Researcher: We start from a designed minibinder of 91 residues and a PAS domain-containing protein from Fusobacteriaceae, possibly one domain of a longer chain.
Target: METGFLDKNMLDFIKNILDIDLSKDLIFIKNNNFEYSYVNSVFCDMFNLKIEDVIGKKDKDIFKDKMAILTCQKSDIKAYDLNYLIHEEEIFSKKFRVLKVKINLGNKRDGLLCFAKLDKDNTI
Starting design: MSKTEKIVKKIEELLEAIENGEDVDLEKSLKDFDDSEKQVILLLLSIGLMNSENISIKNKKKVVKKISKISPLIGALFNEYVEEEEEEEEQ

Predicted starting complex, target first:
């Protein structure tokens, strides 16, 4: 059933996604085992990672900051429960506005498509 | 109608057309939207496409190819998953 595209939550999600810049913001996908299946170059550059070291891995396999790992895990679970999530996270002393949406990754497997934008855009 | 409501309506219109087997012209359908709006429409259309049980994998692949012509980045996000599902589809 694909009803509810006009509900209040989807309208709010669209307002936030309009601010995402696909070339400057973090974009990533996690599968239903919370393993990364896609990351963009901004993600890799920000965390000084190679894409081949990220794909197929979980947060605990690539990040050392236990608090950041726990924050991401909690928001991922919440996004699965709500189908989409808008919230702010602080990771490595940087504030992000994070958007997560549950998607079908094929063969009835669910996953999360995520976007993260640095919250403060005032420092030119 | 607000900017956001126009975007939602367009996405629903396109998904319904695709689910009905219509061959949609994405460039023509999106001509009145700016680049930012087009990106949002194509992104959310792709998500709705992937989540639909009423669109054949062949048509999902066809639409993703059309999306890729307008936004290669958005198309690339979804192309891999469409091909994986097609490979595993029965008959």
């Amino acid at each position: 059933m694909e009803t509810g595209f006009l509900d209040k939550n989807m309208l709010d999600f669209i307002k936030n996604i309009l601010d995402i810049d696909l070339s400057k913001d973090l974009i990533f996908i996690k599968n239903n085992n919370f393993e990364y299946s896609y990351v963009n170059s901004v993600f890799c550059d920000m965390f000084n990672l190679k894409i081949e070291d990220v794909i197929g891995k979980k947060d605990k396999d690539i990040f050392k900051d236990k608090m950041a790992i726990l924050t991401c895990q909690k928001s991922d679970i919440k996004a699965y429960d709500l189908n989409y999530l808008i919230h702010e996270e602080e990771i490595f002393s940087k504030k992000f506005r994070v958007l997560k949406v549950k998607i079908n990754l094929g063969n009835k497997r669910d996953g999360l498509l995520c976007f993260a934008k640095l919250d403060k855009d005032n420092t030119i | 109608m607000s900017k956001t409501e126009k975007i939602v309506k367009k996405i629903e219109e396109l998904l319904e057309a695709i689910e009905n087997g219509e061959d949609v012209d994405l460039e023509k359908s999106l001509k009145d939207f700016d680049d930012s709006e087009k990106q949002v429409i194509l992104l959310l259309l792709s998500i709705g496409l992937m989540n639909s049980e009423n669109i054949s994998i062949k048509n999902k692949k066809k639409v993703v190819k059309k999306i890729s012509k307008i936004s290669p980045l958005i198309g690339a996000l979804f192309n891999e998953y469409v091909e994986e599902e097609e490979e595993e589809e029965e008959q």
How does the design sit on the target?

Modeller: Three of its helices make the modelled contact. Helix 1 lies along the target's first helices: the binder's T4, I7 and V8 pack among the target's L11, I14, K15 and L18, while I11, E12 and L15 reach the target's F5. Helix 3 runs through the middle. Its S36 hydrogen-bonds to the backbone of the target's L18, V40, L43, L44 and I47 fill a greasy strip that includes the target's I17, I103, L113 and F115, and N51 hydrogen-bonds to the backbone of the target's N104. Helix 5 covers the strands, with L77 on the target's Y38, Y81 on I29, S37 and L105, and E84 in a salt bridge with R109.

Researcher: How firmly should I take what you say about binding?

Modeller: As forecasts. The structures and the outcomes alike are computed from models, and nothing here is measured.

Researcher: The starting design is the first parent, then. In the first step, L43 in the middle of helix 3 becomes valine. In which direction does L43V push binding?

Modeller: Downward, and by a large margin, in the prediction. In the parent, L43 packs on the target's I17 and F115. With V43 the model no longer settles on a trustworthy placement, so there are no new contacts to read. Valine is shorter than leucine and may fill this greasy spot less well, though that alone hardly accounts for so large a drop. The parent keeps L43.

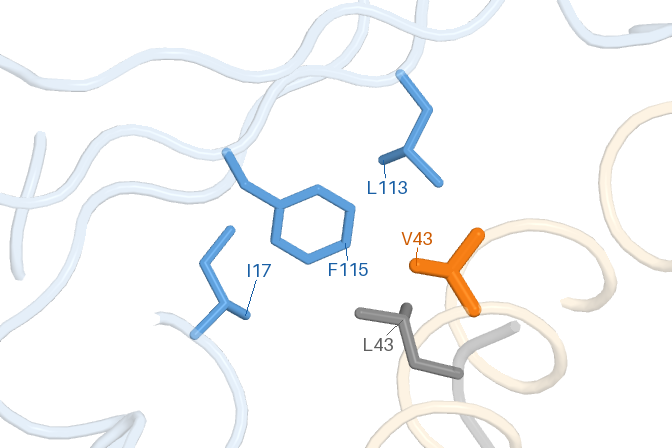
L43V in close-up, old side chain gray and new one orange, with the target's I17, L113 and F115 in blue. Each close-up shows one of several predicted models, with close polar atoms joined by dashes; the text counts only contacts that most of the models share.

Researcher: The next step pairs two mutations, S36F at the start of helix 3 and E84S on helix 5. Does the binder attach better with both?

Modeller: No, it is predicted to attach much less well. S36 gives up its hydrogen bond to the backbone of the target's L18, and E84 its salt bridge with the target's R109. Phenylalanine can't make that hydrogen bond and serine carries no charge, so both polar links are probably lost. The variant has no reliable modelled pose, and the pair can't be split into separate effects. Both mutations are dropped.

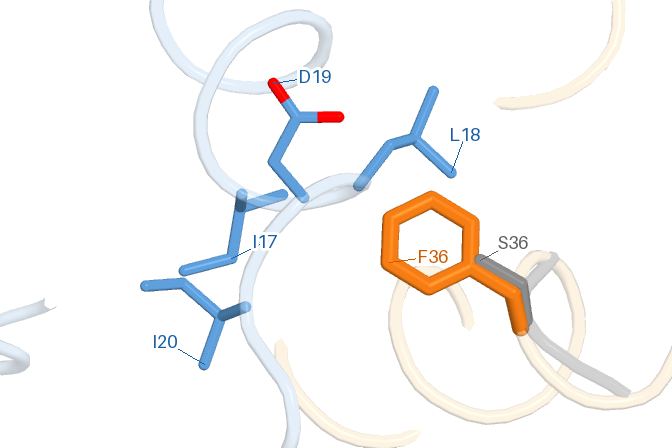
S36F in close-up, laid onto the earlier design's pose, with the target's I17, L18, D19 and I20.

Researcher: Now V8A, on the face of helix 1 that looks at the target. How would it change the interaction?

Modeller: It would strengthen it, by a large predicted margin. V8 touches the target's F5, L6, L11 and I14, whereas A8 keeps only F5. On helix 5, the binder's F78 now packs on the target's L113. Fewer contacts at the mutated position don't explain a gain. One inference is that the smaller side chain eases crowding and lets the helices settle better. A8 joins the parent.

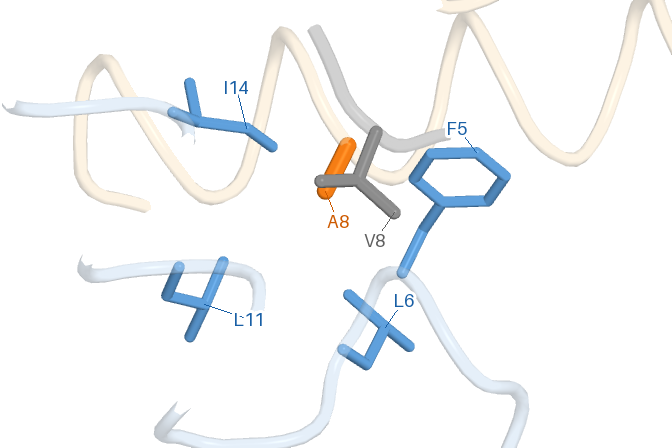
V8A in close-up, with the target's F5, L6, L11 and I14.

Researcher: Next is L77W, on helix 5 over the target's strands. If that were the only difference from the parent, would binding remain the same?

Modeller: No, it is predicted to decrease, plainly. L77 packs on the target's I27 and Y38. W77 touches more: I29, S37, Y38 and L105, with a hydrogen bond to S37. But the whole pose shifts, and elsewhere the binder's E5 loses the target's L11, V40 loses L18, and L43 trades I17 for Y38. The likely reading is that the bulk of tryptophan pushes the binder out of a good fit. L77 stays.

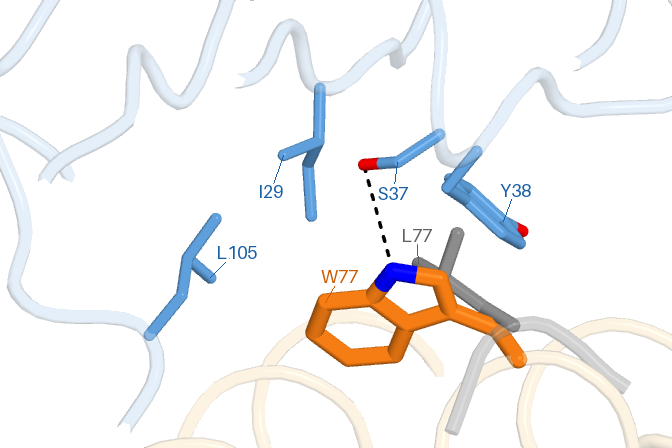
L77W in close-up, the old binder laid onto the new pose, with the target's I29, S37, Y38 and L105.

Researcher: Q39K, on helix 3, is the next step. Which way does it push binding?

Modeller: Nowhere; the prediction stays about level. Q39 packs on the target's L22, and K39 does the same. Both side chains are long and polar at the tip, and the added positive charge finds no partner in the model. With nothing gained, the parent keeps Q39.

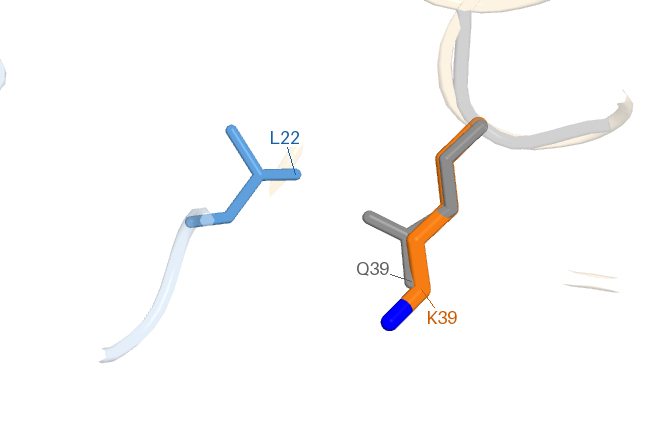
Q39K in close-up, with the target's L22.

Researcher: Then N51L, near the end of helix 3. Does the binder attach better than before?

Modeller: No, it is expected to attach far less well. In the parent, N51 hydrogen-bonds to the backbone of the target's K102 and N104 and packs on I103. For L51 the model gives no dependable placement. Leucine has no polar group with which to replace those hydrogen bonds, which probably matters here. N51 stays.

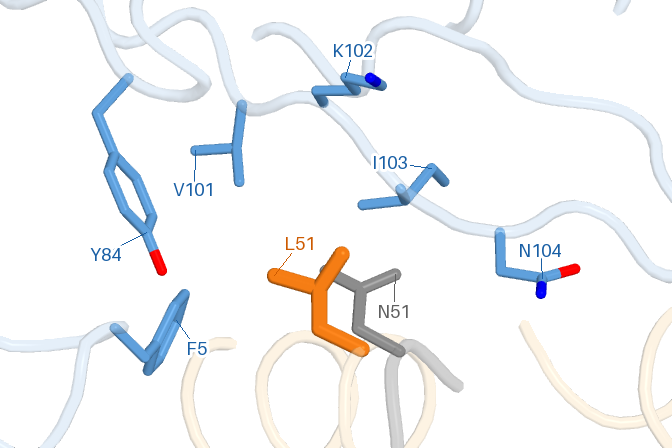
N51L in close-up, with the target's F5, Y84, V101, K102, I103 and N104.

Researcher: The next step takes two mutations on helix 3 together, S36A and L44I. How would they change the interaction?

Modeller: They would weaken it, and the predicted loss is large. S36 hardly meets the target's L18 in the current parent, while L44 packs on the target's F13 and I14. The variant's pose can't be trusted. Isoleucine is as greasy as leucine but branched differently, so a poorer fit at 44 is a possible cause, but the step doesn't separate it from S36A. Neither is kept.

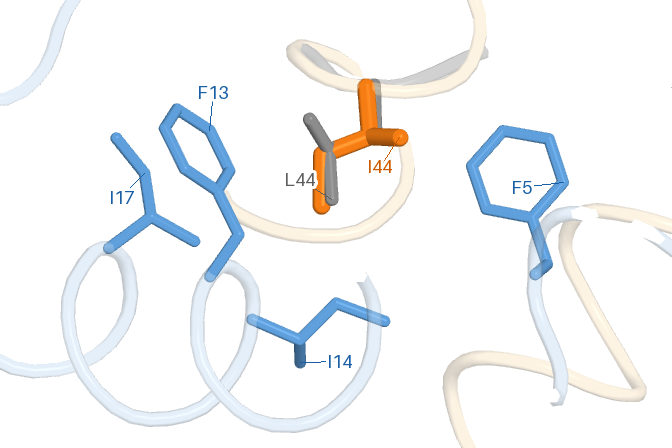
L44I in close-up, laid onto the earlier design's pose, with the target's F5, F13, I14 and I17.

Researcher: Now A8V, which puts the original valine back on helix 1, together with E37Y on helix 3. If those were the only differences from the parent, would binding remain the same?

Modeller: No, it would decrease, by a large margin in the prediction. A8 packs on the target's F5; V8 lands on L11 instead. E37 barely meets the target's L18, and Y37 packs on it. Meanwhile the binder's K3 loses L18 and E5 loses L11. The new side chains may be displacing their neighbours, but which of the two does the harm is unresolved. A8 and E37 remain.

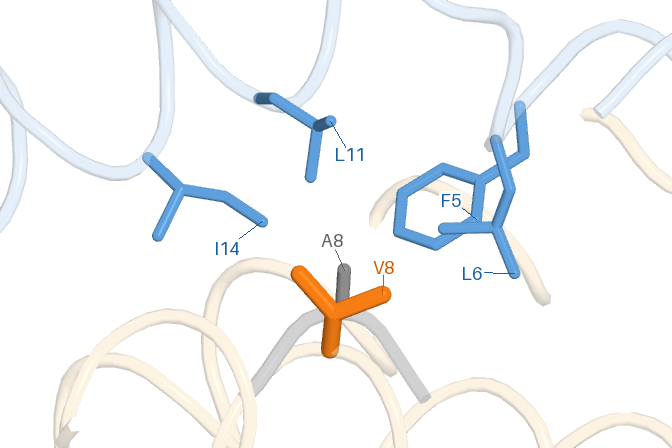
A8V in close-up, with the target's F5, L6, L11 and I14.

Researcher: Y81K comes next, on helix 5. In which direction does it push binding?

Modeller: Downward, strongly, as modelled. Y81 packs on the target's I29 and L105 and hydrogen-bonds to S37. K81 leaves no pose worth reading. Lysine has no aromatic ring and brings a charge to a largely greasy patch, a likely reason for the loss. The parent keeps Y81.

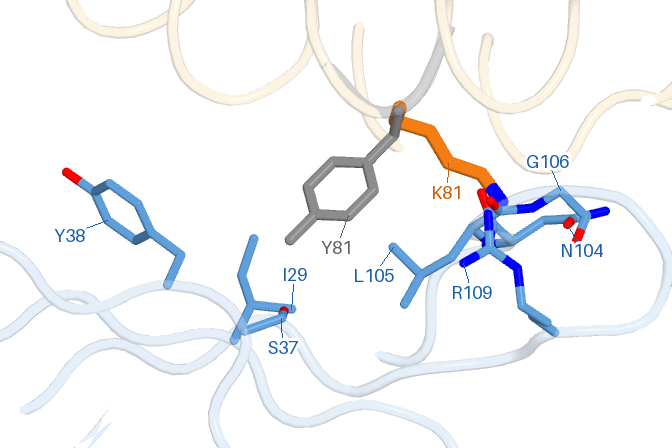
Y81K in close-up, laid onto the earlier design's pose, with the target's I29, S37, Y38, N104, L105, G106 and R109.

Researcher: One turn further along helix 5, E85M. Does the binder attach better than before?

Modeller: Yes, it is predicted to attach better. E85 packs on the target's G106; M85 packs on both N104 and G106, and the binder's E88 now packs on the target's N107. Methionine is uncharged and flexible, so it probably lies against this stretch at less cost than a buried carboxylate. M85 joins A8 in the parent.

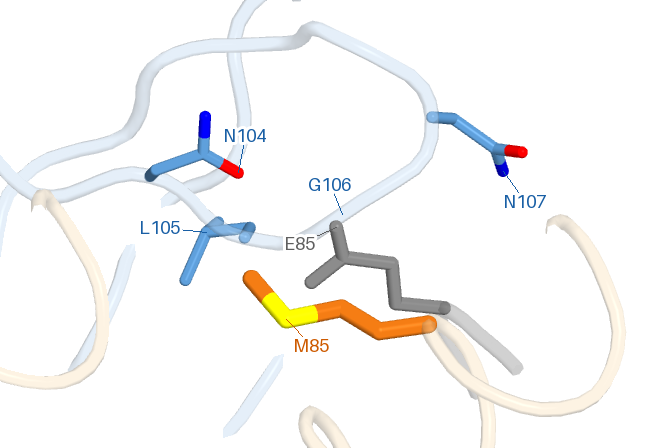
E85M in close-up, with the target's N104, L105, G106 and N107.

Researcher: G48F, on helix 3, is next. How would it change the interaction?

Modeller: It likely wouldn't change it; the prediction is about the same. G48 has no steady contact with the target, while F48 packs on the target's F5 and M10. Why this new greasy contact brings no predicted gain isn't clear from the contacts. G48 stays.

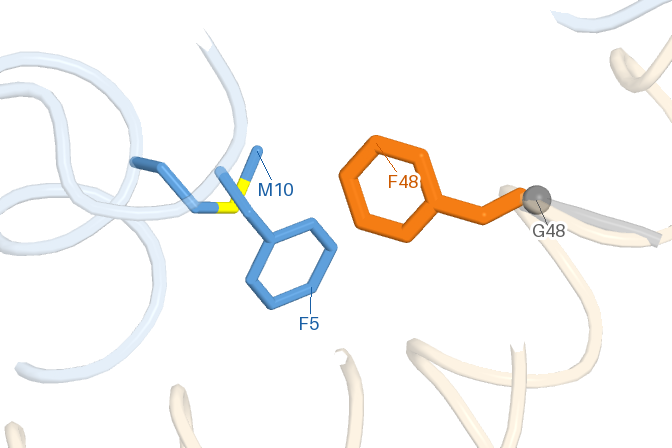
G48F in close-up, with the target's F5 and M10.

Researcher: Back to position 36, with S36W as the only difference from the parent. Would binding remain the same?

Modeller: No, it is expected to decrease, plainly. S36 scarcely meets the target's L18. W36 hydrogen-bonds to the backbone of L18 and packs on L18, I20 and L22, and the binder's T4 swaps the target's K15 for L11. So the local contacts grow while the prediction falls. The size of the indole may strain the fit, but the contacts don't show it. S36 stays for now.

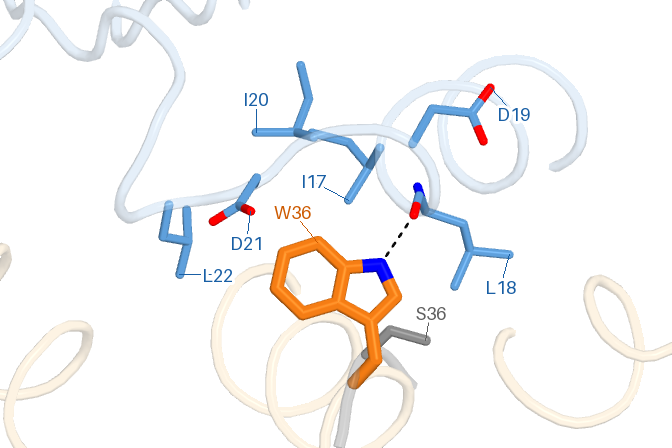
S36W in close-up, with the target's I17, L18, D19, I20, D21 and L22.

Researcher: N51L returns, this time on the parent that carries A8 and M85. Which way does it push binding?

Modeller: Downward again, and far, in the prediction. This time there is a pose to read. N51's hydrogen bonds to the backbone of the target's K102 and N104 are gone, as is its packing on I103, and L51 packs on the target's F5. The binder's E12 gains L6, but A8 loses F5. A greasy contact seems a poor trade for the polar ones. N51 stays.

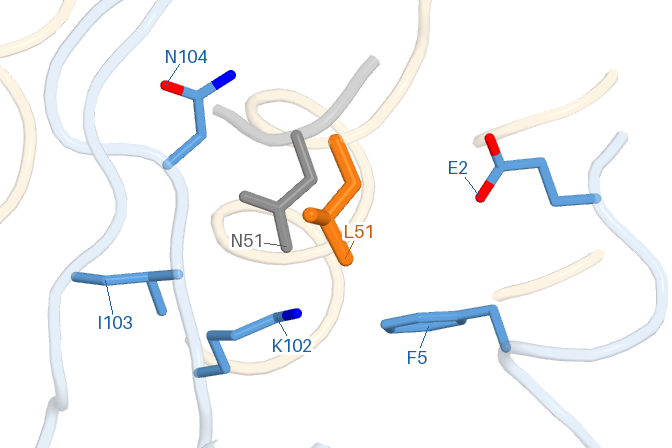
N51L in close-up, with the target's E2, F5, K102, I103 and N104.

Researcher: Two mutations on helix 3 come together now, S36K and V40A. Does the binder attach better with them?

Modeller: Yes, better, as predicted. S36 had little contact, and K36 hydrogen-bonds to the backbone of the target's I20. V40 packs on the target's I17 and L18; A40 keeps L18 only, while the binder's L44 picks up I17. Lysine is long enough and polar enough to make a link that serine doesn't, which may help, but the step can't divide the credit between the two. Both enter the parent.

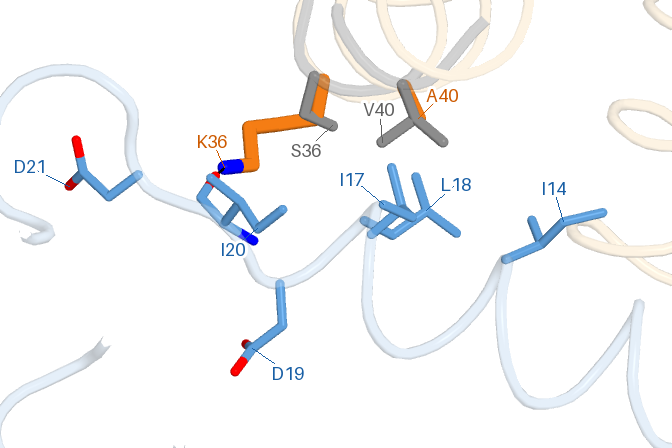
V40A and S36K in close-up, with the target's I14, I17, L18, D19, I20 and D21.

Researcher: I7Y, on helix 1, follows. How would it change the interaction?

Modeller: It would weaken it, plainly, by the prediction. Y7 packs on the target's I14 and L18, just as I7 does. The differences lie around it: the binder's K3 loses L18, T4 exchanges K15 for L11, and K36 loses its hydrogen bond to the backbone of I20. The larger ring probably disturbs its neighbours. I7 stays.

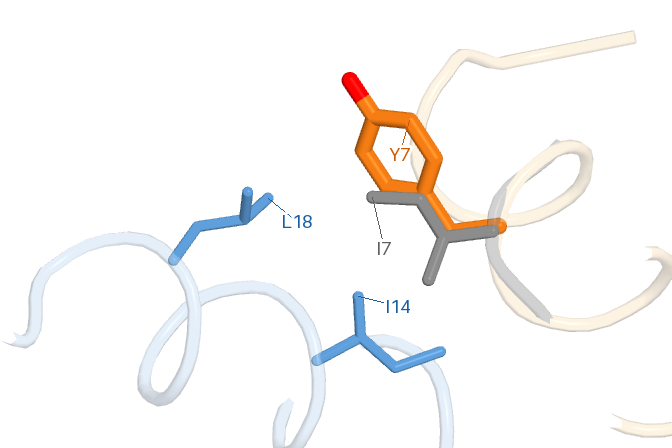
I7Y in close-up, with the target's I14 and L18.

Researcher: And F78W, on helix 5? If it were the only difference from the parent, would binding remain the same?

Modeller: No, it is predicted to decrease, plainly. F78 packs on the target's L113, and W78 keeps that and adds I103. Yet the binder's L77 loses the target's I27, and Y81 no longer packs on S37. Tryptophan's extra size is the likely cause. F78 stays.

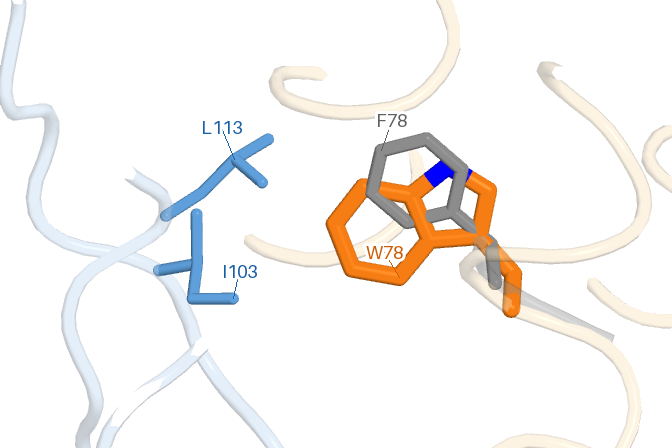
F78W in close-up, with the target's I103 and L113.

Researcher: Which design stands as the overall best?

Modeller: The parent carrying V8A, E85M, S36K and V40A. It is predicted to bind far better than the starting design, with a confidently modelled interface.
Final design: MSKTEKIAKKIEELLEAIENGEDVDLEKSLKDFDDKEKQAILLLLSIGLMNSENISIKNKKKVVKKISKISPLIGALFNEYVEEMEEEEEQ

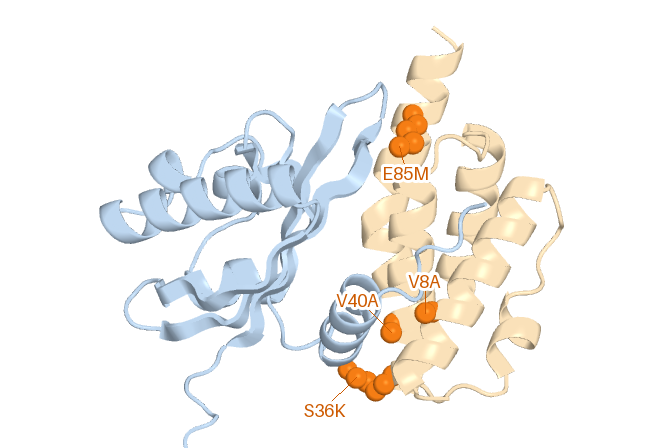
The whole final complex, target pale blue and binder pale orange, with the side chains that differ from the start as orange spheres.

Researcher: So what does this target want from a binder?

Modeller: The predictions favor a greasy core with a few well-placed polar links. On helix 3, L43, L44 and I47 cover the target's I17, F13, I14, I103 and L113. Leucine is the safer choice at 43, where even valine fails; at 44 the case against isoleucine is clouded by its partner mutation. N51 should stay polar, since leucine fails there on two different parents. At 36, lysine looks useful, but it arrives with V40A, so the benefit is shared.

On helix 1, keep I7, and keep position 8 small: alanine is favored over valine, although valine's return is tested only alongside E37Y. On helix 5, keep L77, F78 and Y81, whose tyrosine offers both a ring and a hydrogen bond to the target's S37, and put an uncharged, flexible side chain such as methionine at 85.

Researcher: And what should be avoided?

Modeller: Bulk for its own sake. Larger aromatics at 7, 36, 77 and 78 keep or add local contacts and are still predicted to bind less well, often while neighbours lose theirs. A lysine in place of Y81 is also disfavored. Positions 39 and 48 look tolerant, since the one change tried at each leaves the prediction about level. Judge a mutation by the whole interface, not by how much its own side chain touches.